# A Helical Minibinder for the Toxin MqsR

The starting design was an 87-residue minibinder that laid two helices against its target, the mRNA interferase toxin MqsR. All structures and binding changes described here were predicted by computation, not observed in experiments.

Target sequence: MEKNTPHYDLAVIKADVRRLGSKAFTSTAKNDGQILGLNIEEMLTVIFELQGRMLYKSMTTYADHRVWQDVYHINSFGLEIYIKVTYRPGGGPPIISFKEKSQ

Starting design: DEEVQRAFNEISRDLHRAYREGRLEIKARGRGAEEALEELKREFFRLNDRLQALKEDPSVTAEALRRRTAGFERRVVEKAEELLRRL

Predicted structure:
Amino acid sequence: MEKNTPHYDLAVIKADVRRLGSKAFTSTAKNDGQILGLNIEEMLTVIFELQGRMLYKSMTTYADHRVWQDVYHINSFGLEIYIKVTYRPGGGPPIISFKEKSQ
Amino acid sequence: DEEVQRAFNEISRDLHRAYREGRLEIKARGRGAEEALEELKREFFRLNDRLQALKEDPSVTAEALRRRTAGFERRVVEKAEELLRRL
């Protein structure tokens, strides 16, 4: 399923990331950001720069249609960046993907 | 240590900026840039791994960190320039 409105509140995402700091990112996300040339503080900056108008779409995972993913596109640090945010159904910290936006 | 953390943040920012700028410039050359991008990435990760190791060493002072990483940014810039000349 897909929609053009966010599934997760962006203010909540930012509050969680502010609380978690570098722990908001998995090792995979940290490595992907470094491949783009961003350190952890710069990656956090990108998250805090997100705005609602930057939402590309929200969609459910293929494996579980009850789990939503919010996808944002943002231009920052001279890069076109793809960010995906997911929360597990049982709660807990956000799962954040951080990649270069593909053509 | 706050001084070490501040020095690390500044050095890391400059190193990542050098890599990011070089990467963007090489990528803009289009087809044929893939090998150059990999070479630049390898140089950057080699230097960044050394920076991380120094940051994690509790005996390293901020002054020592700055001294032992002096030139890391320049090496990335020079590597990018070398790769661009070959394209």

Helix 1 supplied most of the interface. Its Asn9 and Ser12 hydrogen-bonded to target Glu41 and Asn39, respectively, while its His16, Tyr19 and Arg20 gathered around target Gly37, where a helix gave way to a loop. Farther along, binder Leu24 rested on target Leu79, and binder Arg23 and Lys27 formed salt bridges with target Glu100. From helix 2, Phe45 lay against target Gln34 and Ile35.

## 1. R20L

For the R20L variant, binding was expected to be weaker than that of the starting design, the initial incumbent. Binder Arg20 had hydrogen-bonded to the backbone of target Gly37, paired with Glu42, and lain against Gly37, Leu38, Phe77 and Leu79. Leucine offered hydrocarbon but neither polar interaction, a plausible reason for the loss. The variant could not be placed reliably on the target and was dropped.

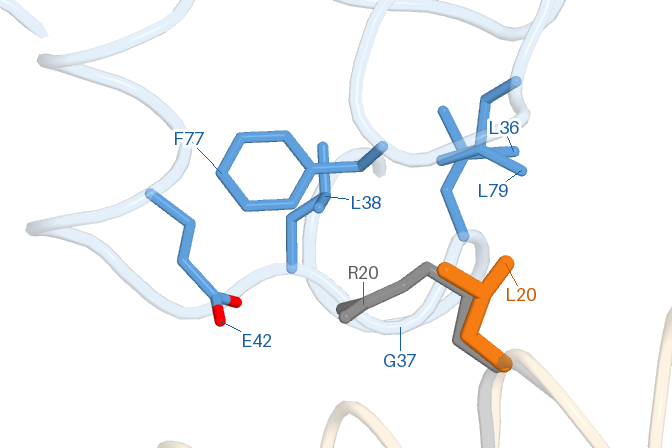
R20L overlaid on the earlier pose, with the old side chain in gray, the new one in orange, and target residues including Gly37, Glu42 and Phe77 in blue. Each close-up shows one of several predicted models, with close polar atoms joined by dashes; the text follows the consensus of the predictions, so the two can differ.

## 2. F45W

With F45W, the binder ended up binding worse in the prediction. Phe45 of helix 2 had covered target Gln34 and Ile35. Tryptophan preserved aromatic character, but its larger ring system may have fitted poorly against the target helix. No dependable complex emerged to test that reading, and phenylalanine stayed.

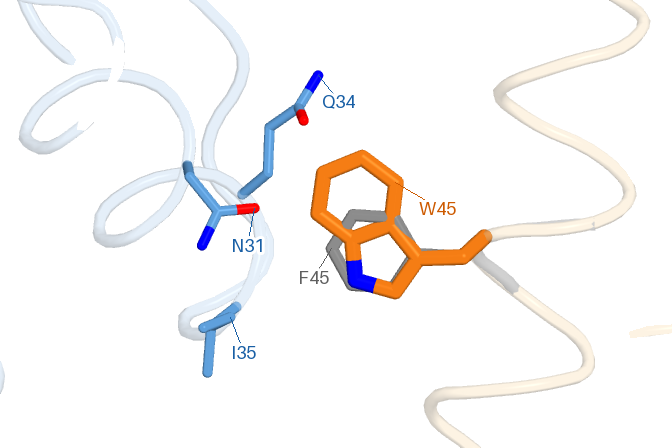
F45W overlaid on the earlier pose, beside target Asn31, Gln34 and Ile35.

## 3. L37E

L37E gave what was predicted to be a better binder than the incumbent. Neither leucine nor glutamate at this helix 2 position kept up any contact with MqsR, although binder Phe44 now settled against target Gln34. The benefit may have been indirect, through overall charge or helix positioning, but the contacts did not establish a cause. The variant became the incumbent.

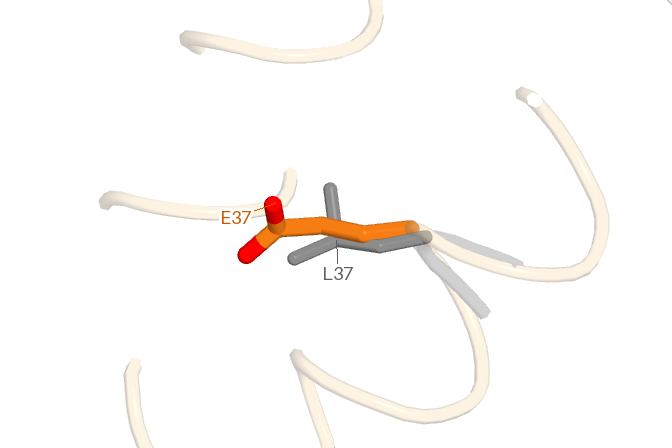
L37E in the binder, with no target residue near enough to be drawn.

## 4. H16F

The prediction was that H16F greatly weakened binding. His16 of helix 1 had lain across the target loop at Gly37, Leu38 and Asn39. Phenylalanine kept a flat ring but added bulk and removed the polar nitrogens. With no trustworthy placement for the variant, the contacts left the loss unexplained. The incumbent was retained.

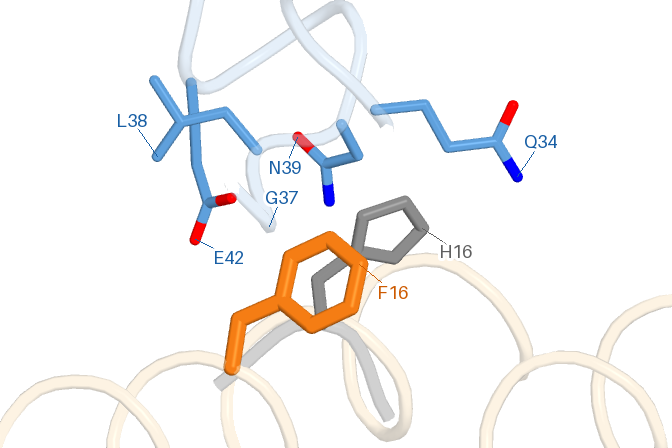
H16F beside target Gln34, Gly37, Leu38 and Asn39.

## 5. H16L

The computed outcome of H16L was a large loss of binding. A branched aliphatic group replaced the ring that had rested on target Gly37, Leu38 and Asn39, and the binder's position became uncertain. Glycine leaves the backbone exposed, and leucine may have covered that surface less well than a flat ring. The replacement was discarded.

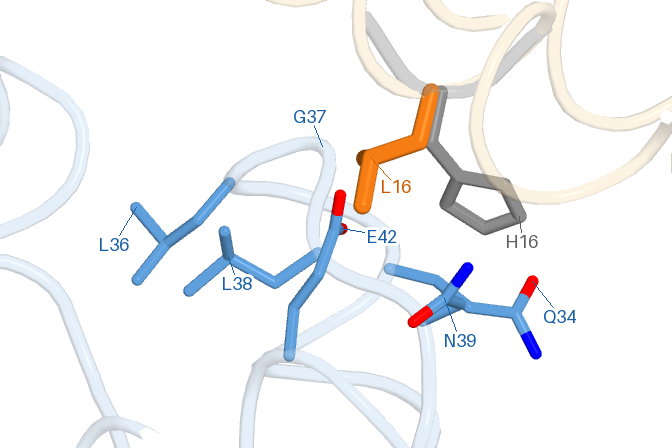
H16L overlaid on the earlier pose, near target Gly37, Leu38 and Asn39.

## 6. R20M

For the R20M variant, binding was expected to be far weaker than the incumbent's. Methionine resembles the long, flexible stem of arginine, but it could not reproduce the salt bridge to target Glu42 or the hydrogen bond to the Gly37 backbone. No convincing bound arrangement was found. As with leucine, nonpolar contact alone seemed insufficient, and binder Arg20 remained.

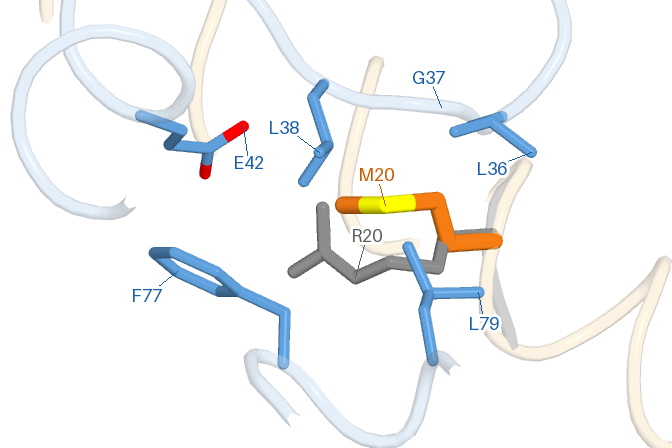
R20M overlaid on the earlier pose, among target Gly37, Glu42, Phe77 and Leu79.

## 7. F44Y

As for F44Y, the modelled binder ended up binding much worse. Phe44 of helix 2 had leaned on target Gln34 in the incumbent. Tyrosine added only a hydroxyl, which can be costly if crowded or buried without a partner. That explanation remained conjecture, since the variant had no well-defined position on MqsR. It was set aside.

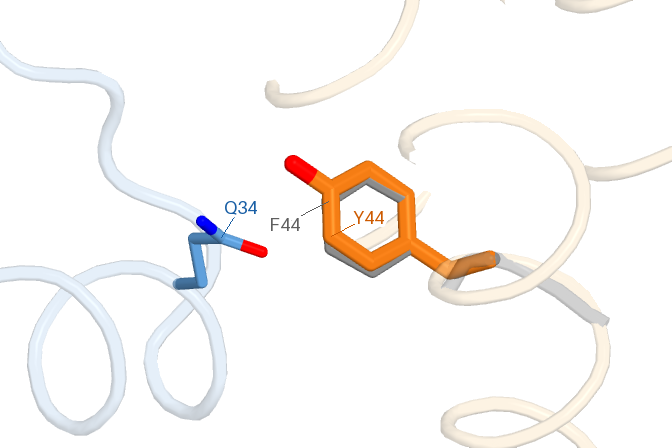
F44Y overlaid on the earlier pose, next to target Gln34.

## 8. R13H

R13H yielded a poorer binder than the incumbent, according to the prediction. Arg13 of helix 1 had only grazed target Asn39 and Glu42, and the histidine variant could not be positioned with confidence. Such light contact explained little, though arginine's positive charge may have attracted the target glutamate from a distance. Arginine was kept.

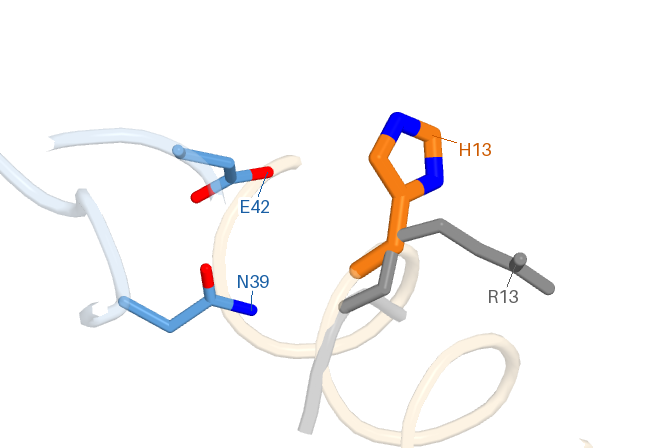
R13H near target Asn39 and Glu42.

## 9. S12D

The prediction was that S12D greatly strengthened binding. Serine at this helix 1 position had hydrogen-bonded to target Asn39, and aspartate kept the same partner. A charged carboxylate is a strong acceptor for an amide hydrogen, so the gain may have come from a better bond. Elsewhere, binder Phe44 eased away from target Gln34. The new incumbent carried L37E and S12D.

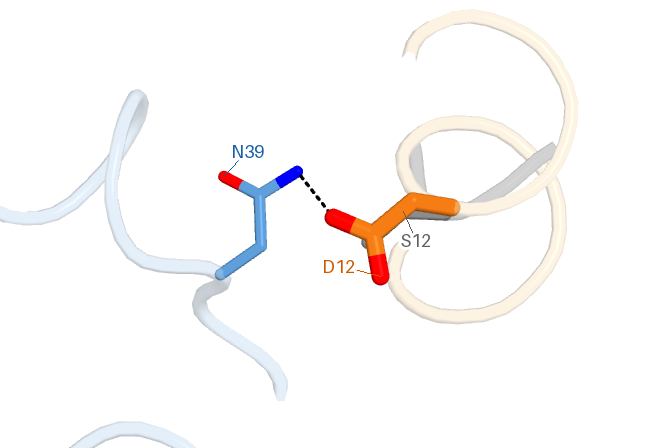
S12D beside target Asn39.

## 10. N48E

The computed outcome of N48E was a loss of binding. Asn48 of helix 2 had merely brushed target Gln34, and glutamate did the same. The added length and negative charge brought no new interaction, and the contacts did not account for the decline. The incumbent stood.

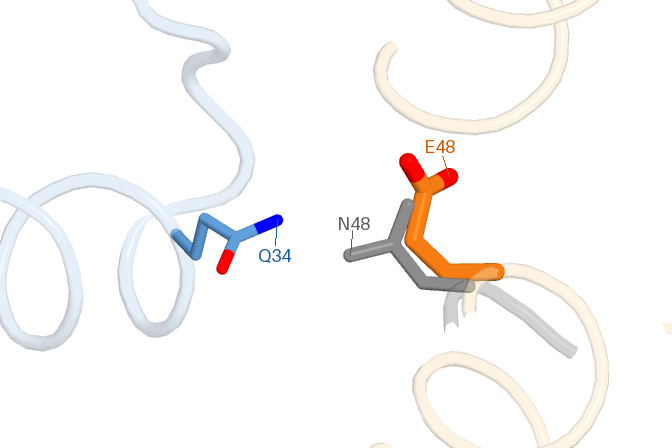
N48E near target Gln34.

## 11. R23K

For the R23K variant, binding was expected to be much weaker than the incumbent's. By this stage Arg23 of helix 1 hydrogen-bonded to the backbone of target Ile35, lay against Leu36 and paired with Glu100. Lysine preserved the packing and the salt bridge but lost the backbone bond. Charge alone therefore seemed insufficient: arginine's broad guanidinium group could serve an acid and a backbone carbonyl together, as lysine's compact amine apparently could not here. The replacement was rejected.

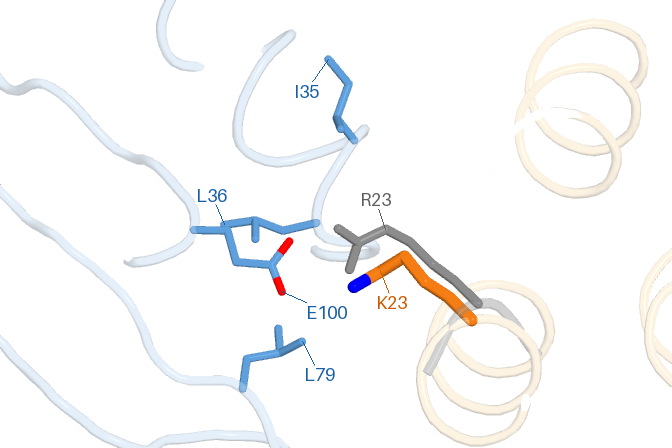
R23K among target Ile35, Leu36, Leu79 and Glu100.

## 12. H16F

With H16F, now made alongside L37E and S12D, the binder ended up with better predicted binding. Phenylalanine kept histidine's contacts with target Gly37, Leu38 and Asn39 and also reached Gln34, so broader coverage was a plausible source of the gain.

The same replacement had fared very badly in variant 4, which differed only in lacking S12D. Binder Asp12, one helical turn away, may have anchored the helix well enough for the larger ring to be accommodated. H16F joined the incumbent.

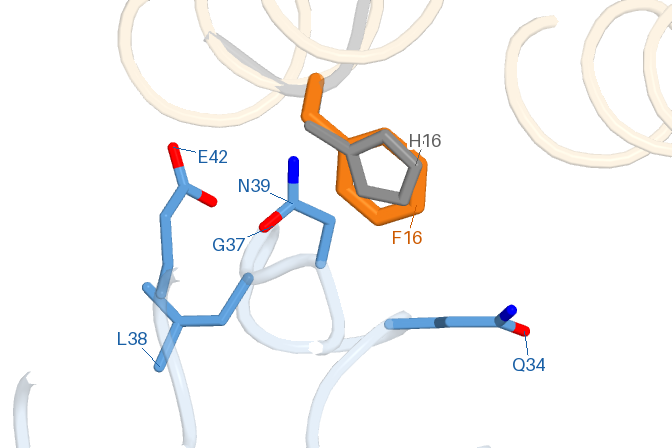
H16F with target Gln34, Gly37, Leu38, Asn39 and Glu42.

## 13. Y19H

Y19H gave what was predicted to be a far poorer binder than the incumbent. Tyr19 of helix 1 had hydrogen-bonded to the backbone of target Ile35 while resting on Ile35 and Gly37. Histidine can also donate a hydrogen bond, but it was probably too short to span the same gap. The variant's placement was unresolved, and tyrosine stayed.

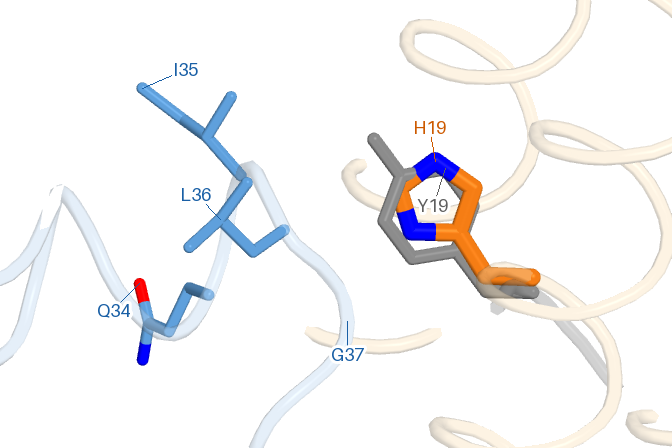
Y19H beside target Gln34, Ile35, Leu36 and Gly37.

## 14. D12F

The prediction was that D12F sharply weakened binding. Phenylalanine could not make the hydrogen bond that binder Asp12 had formed with target Asn39, and no reliable complex was obtained. Taken with the serine result, this suggested a site suited to a small polar group, preferably a strong acceptor. Aspartate was retained.

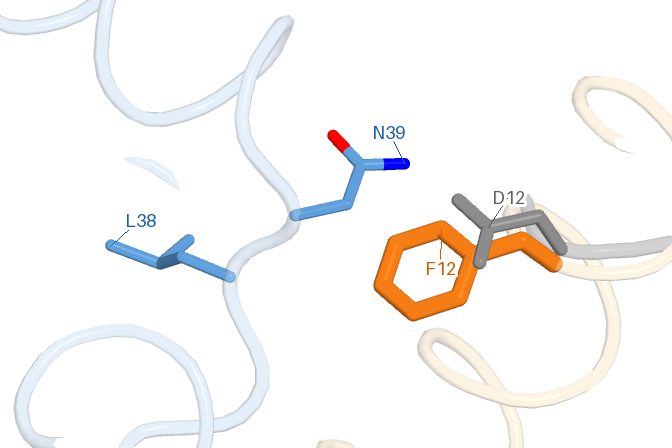
D12F overlaid on the earlier pose, near target Leu38 and Asn39.

## 15. F44N

The computed outcome of F44N was a large loss of binding. Binder Phe44 now only skimmed target Gln34, too little to explain why the asparagine variant lacked a settled position. Since tyrosine had also fared badly, the wholly nonpolar ring may have supported the binder's own helical packing. It was left in place.

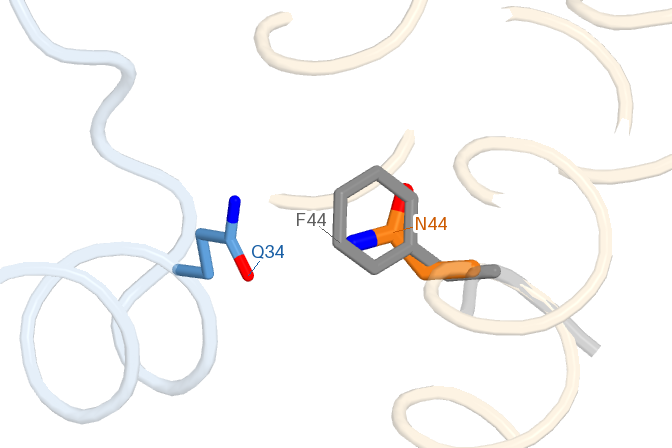
F44N overlaid on the earlier pose, next to target Gln34.

## 16. F16Y

For the F16Y variant, binding was expected to fall far below the incumbent's. Binder Phe16 had fitted against target Gln34, Gly37, Leu38 and Asn39, perhaps leaving neither room nor a partner for a hydroxyl at the ring's tip. The new complex was too uncertain to confirm this, and the variant was dropped.

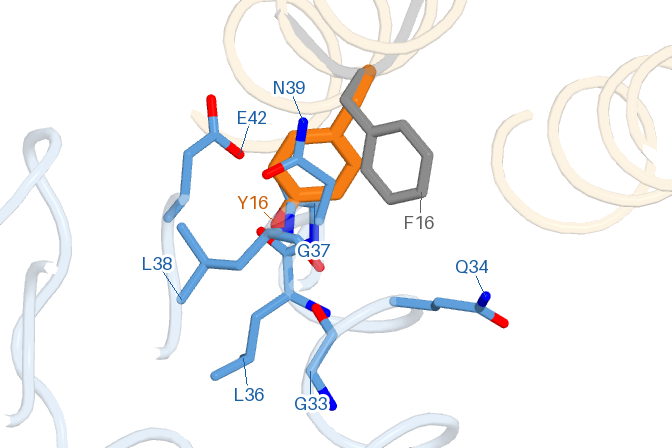
F16Y overlaid on the earlier pose, near target Gly33, Gln34, Gly37, Leu38 and Asn39.

## 17. F45D

As for F45D, the modelled binder ended up binding far worse. A short, charged side chain replaced the ring covering target Gln34 and Ile35, and no credible binding geometry remained. Aspartate is costly to strip of water and was presumably a poor neighbor for isoleucine. Together with the tryptophan result, this pointed to a need for nonpolar surface of a particular size. Binder Phe45 stayed.

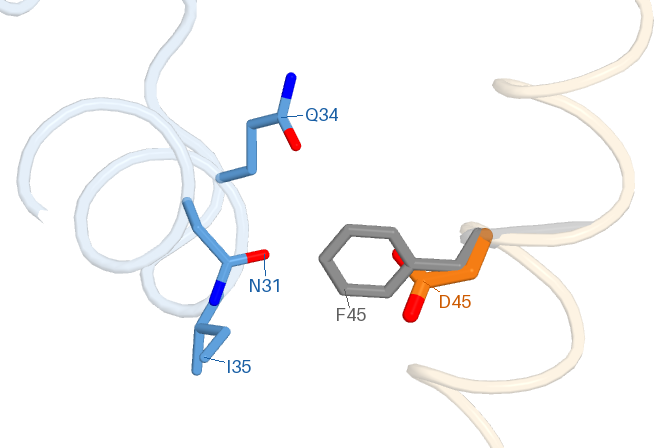
F45D overlaid on the earlier pose, beside target Asn31, Gln34 and Ile35.

## 18. F16R

F16R yielded a poorer binder than the incumbent in the computation. Arginine still lay along target Gly37, Leu38 and Asn39 but gave up Gln34. Its neighbors also adjusted: binder Arg20 gained contact with target Leu38 and a hydrogen bond to the Phe77 backbone, while binder Arg23 lost its packing against target Leu36. The gains apparently did not repay the losses, and phenylalanine was kept.

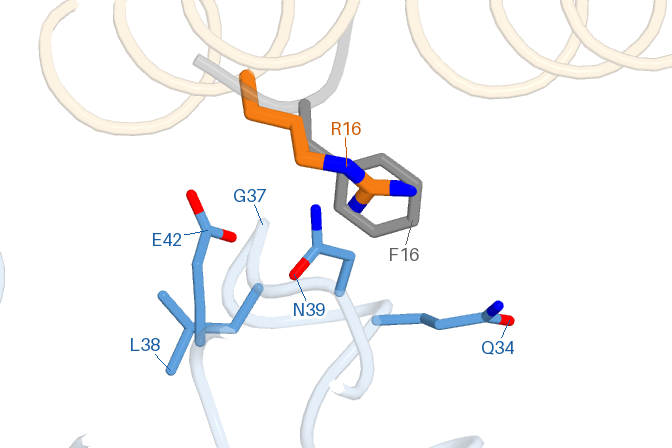
F16R beside target Gln34, Gly37, Leu38 and Asn39.

## 19. R20F

The prediction was that R20F severely weakened binding. In the incumbent, binder Arg20 lay against target Gly37 and Phe77, hydrogen-bonded to the Gly37 backbone and paired with Glu42. A phenyl ring might in principle have stacked with the target's aromatic side chain, but no secure placement emerged. Like leucine and methionine, it lacked arginine's charge and hydrogen-bond donors, the likely common cause. The incumbent was unchanged.

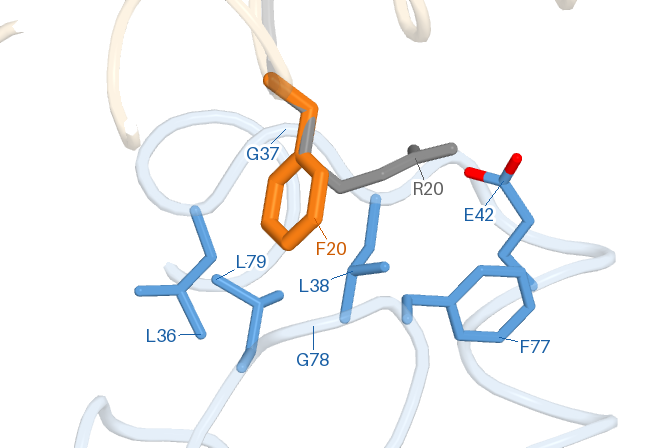
R20F overlaid on the earlier pose, among target Gly37, Glu42, Phe77 and Leu79.

## The resulting design

The best design overall was variant 12, which carried S12D, H16F and L37E. It was predicted to bind far better than the starting design, and its interface was modelled with confidence.

Final design: DEEVQRAFNEIDRDLFRAYREGRLEIKARGRGAEEAEEELKREFFRLNDRLQALKEDPSVTAEALRRRTAGFERRVVEKAEELLRRL

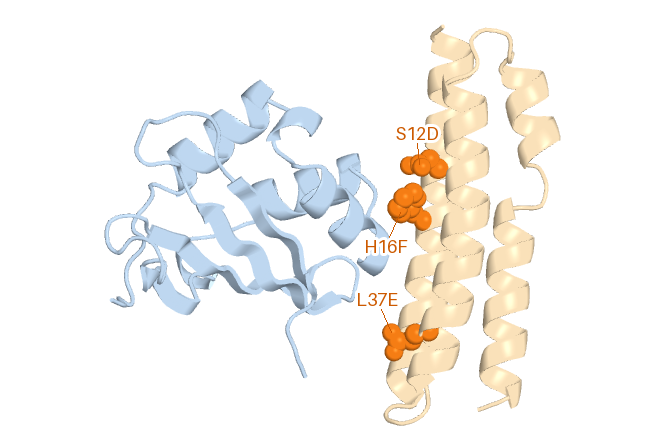
The whole final complex, with MqsR in pale blue, the binder in pale orange, and the side chains that differ from the start as orange spheres.

## What MqsR asked of a binder

The predictions favored a helix that enclosed the target's Gln34–Asn39 segment with rings and well-placed hydrogen bonds. On the binder, this meant aspartate at position 12 for target Asn39, phenylalanine at 16 over the Gly37 loop, and tyrosine at 19 reaching the Ile35 backbone. Phenylalanine at 16 helped only once the aspartate was present, so a replacement rejected in one background could be worth revisiting in another.

Arginine was favored at binder positions 20 and 23, each combining a backbone hydrogen bond with a salt bridge, to target Glu42 and Glu100 respectively. On helix 2, the preferences were phenylalanine at 45 against target Gln34 and Ile35, and, probably for indirect reasons, phenylalanine at 44 and glutamate at 37. Binder Leu24, Lys27 and Lys41 also touched the target in the final complex but were never varied.

The predictions argued against nonpolar substitutes for binder Arg20, lysine at 23, a bulky ring at 12, a shorter ring at 19, and leucine or arginine at 16. They also disfavored adding polarity or bulk to the phenylalanines at 16, 44 and 45. Even at the rim of the interface, binder Arg13 and Asn48 were preferred to the replacements tried.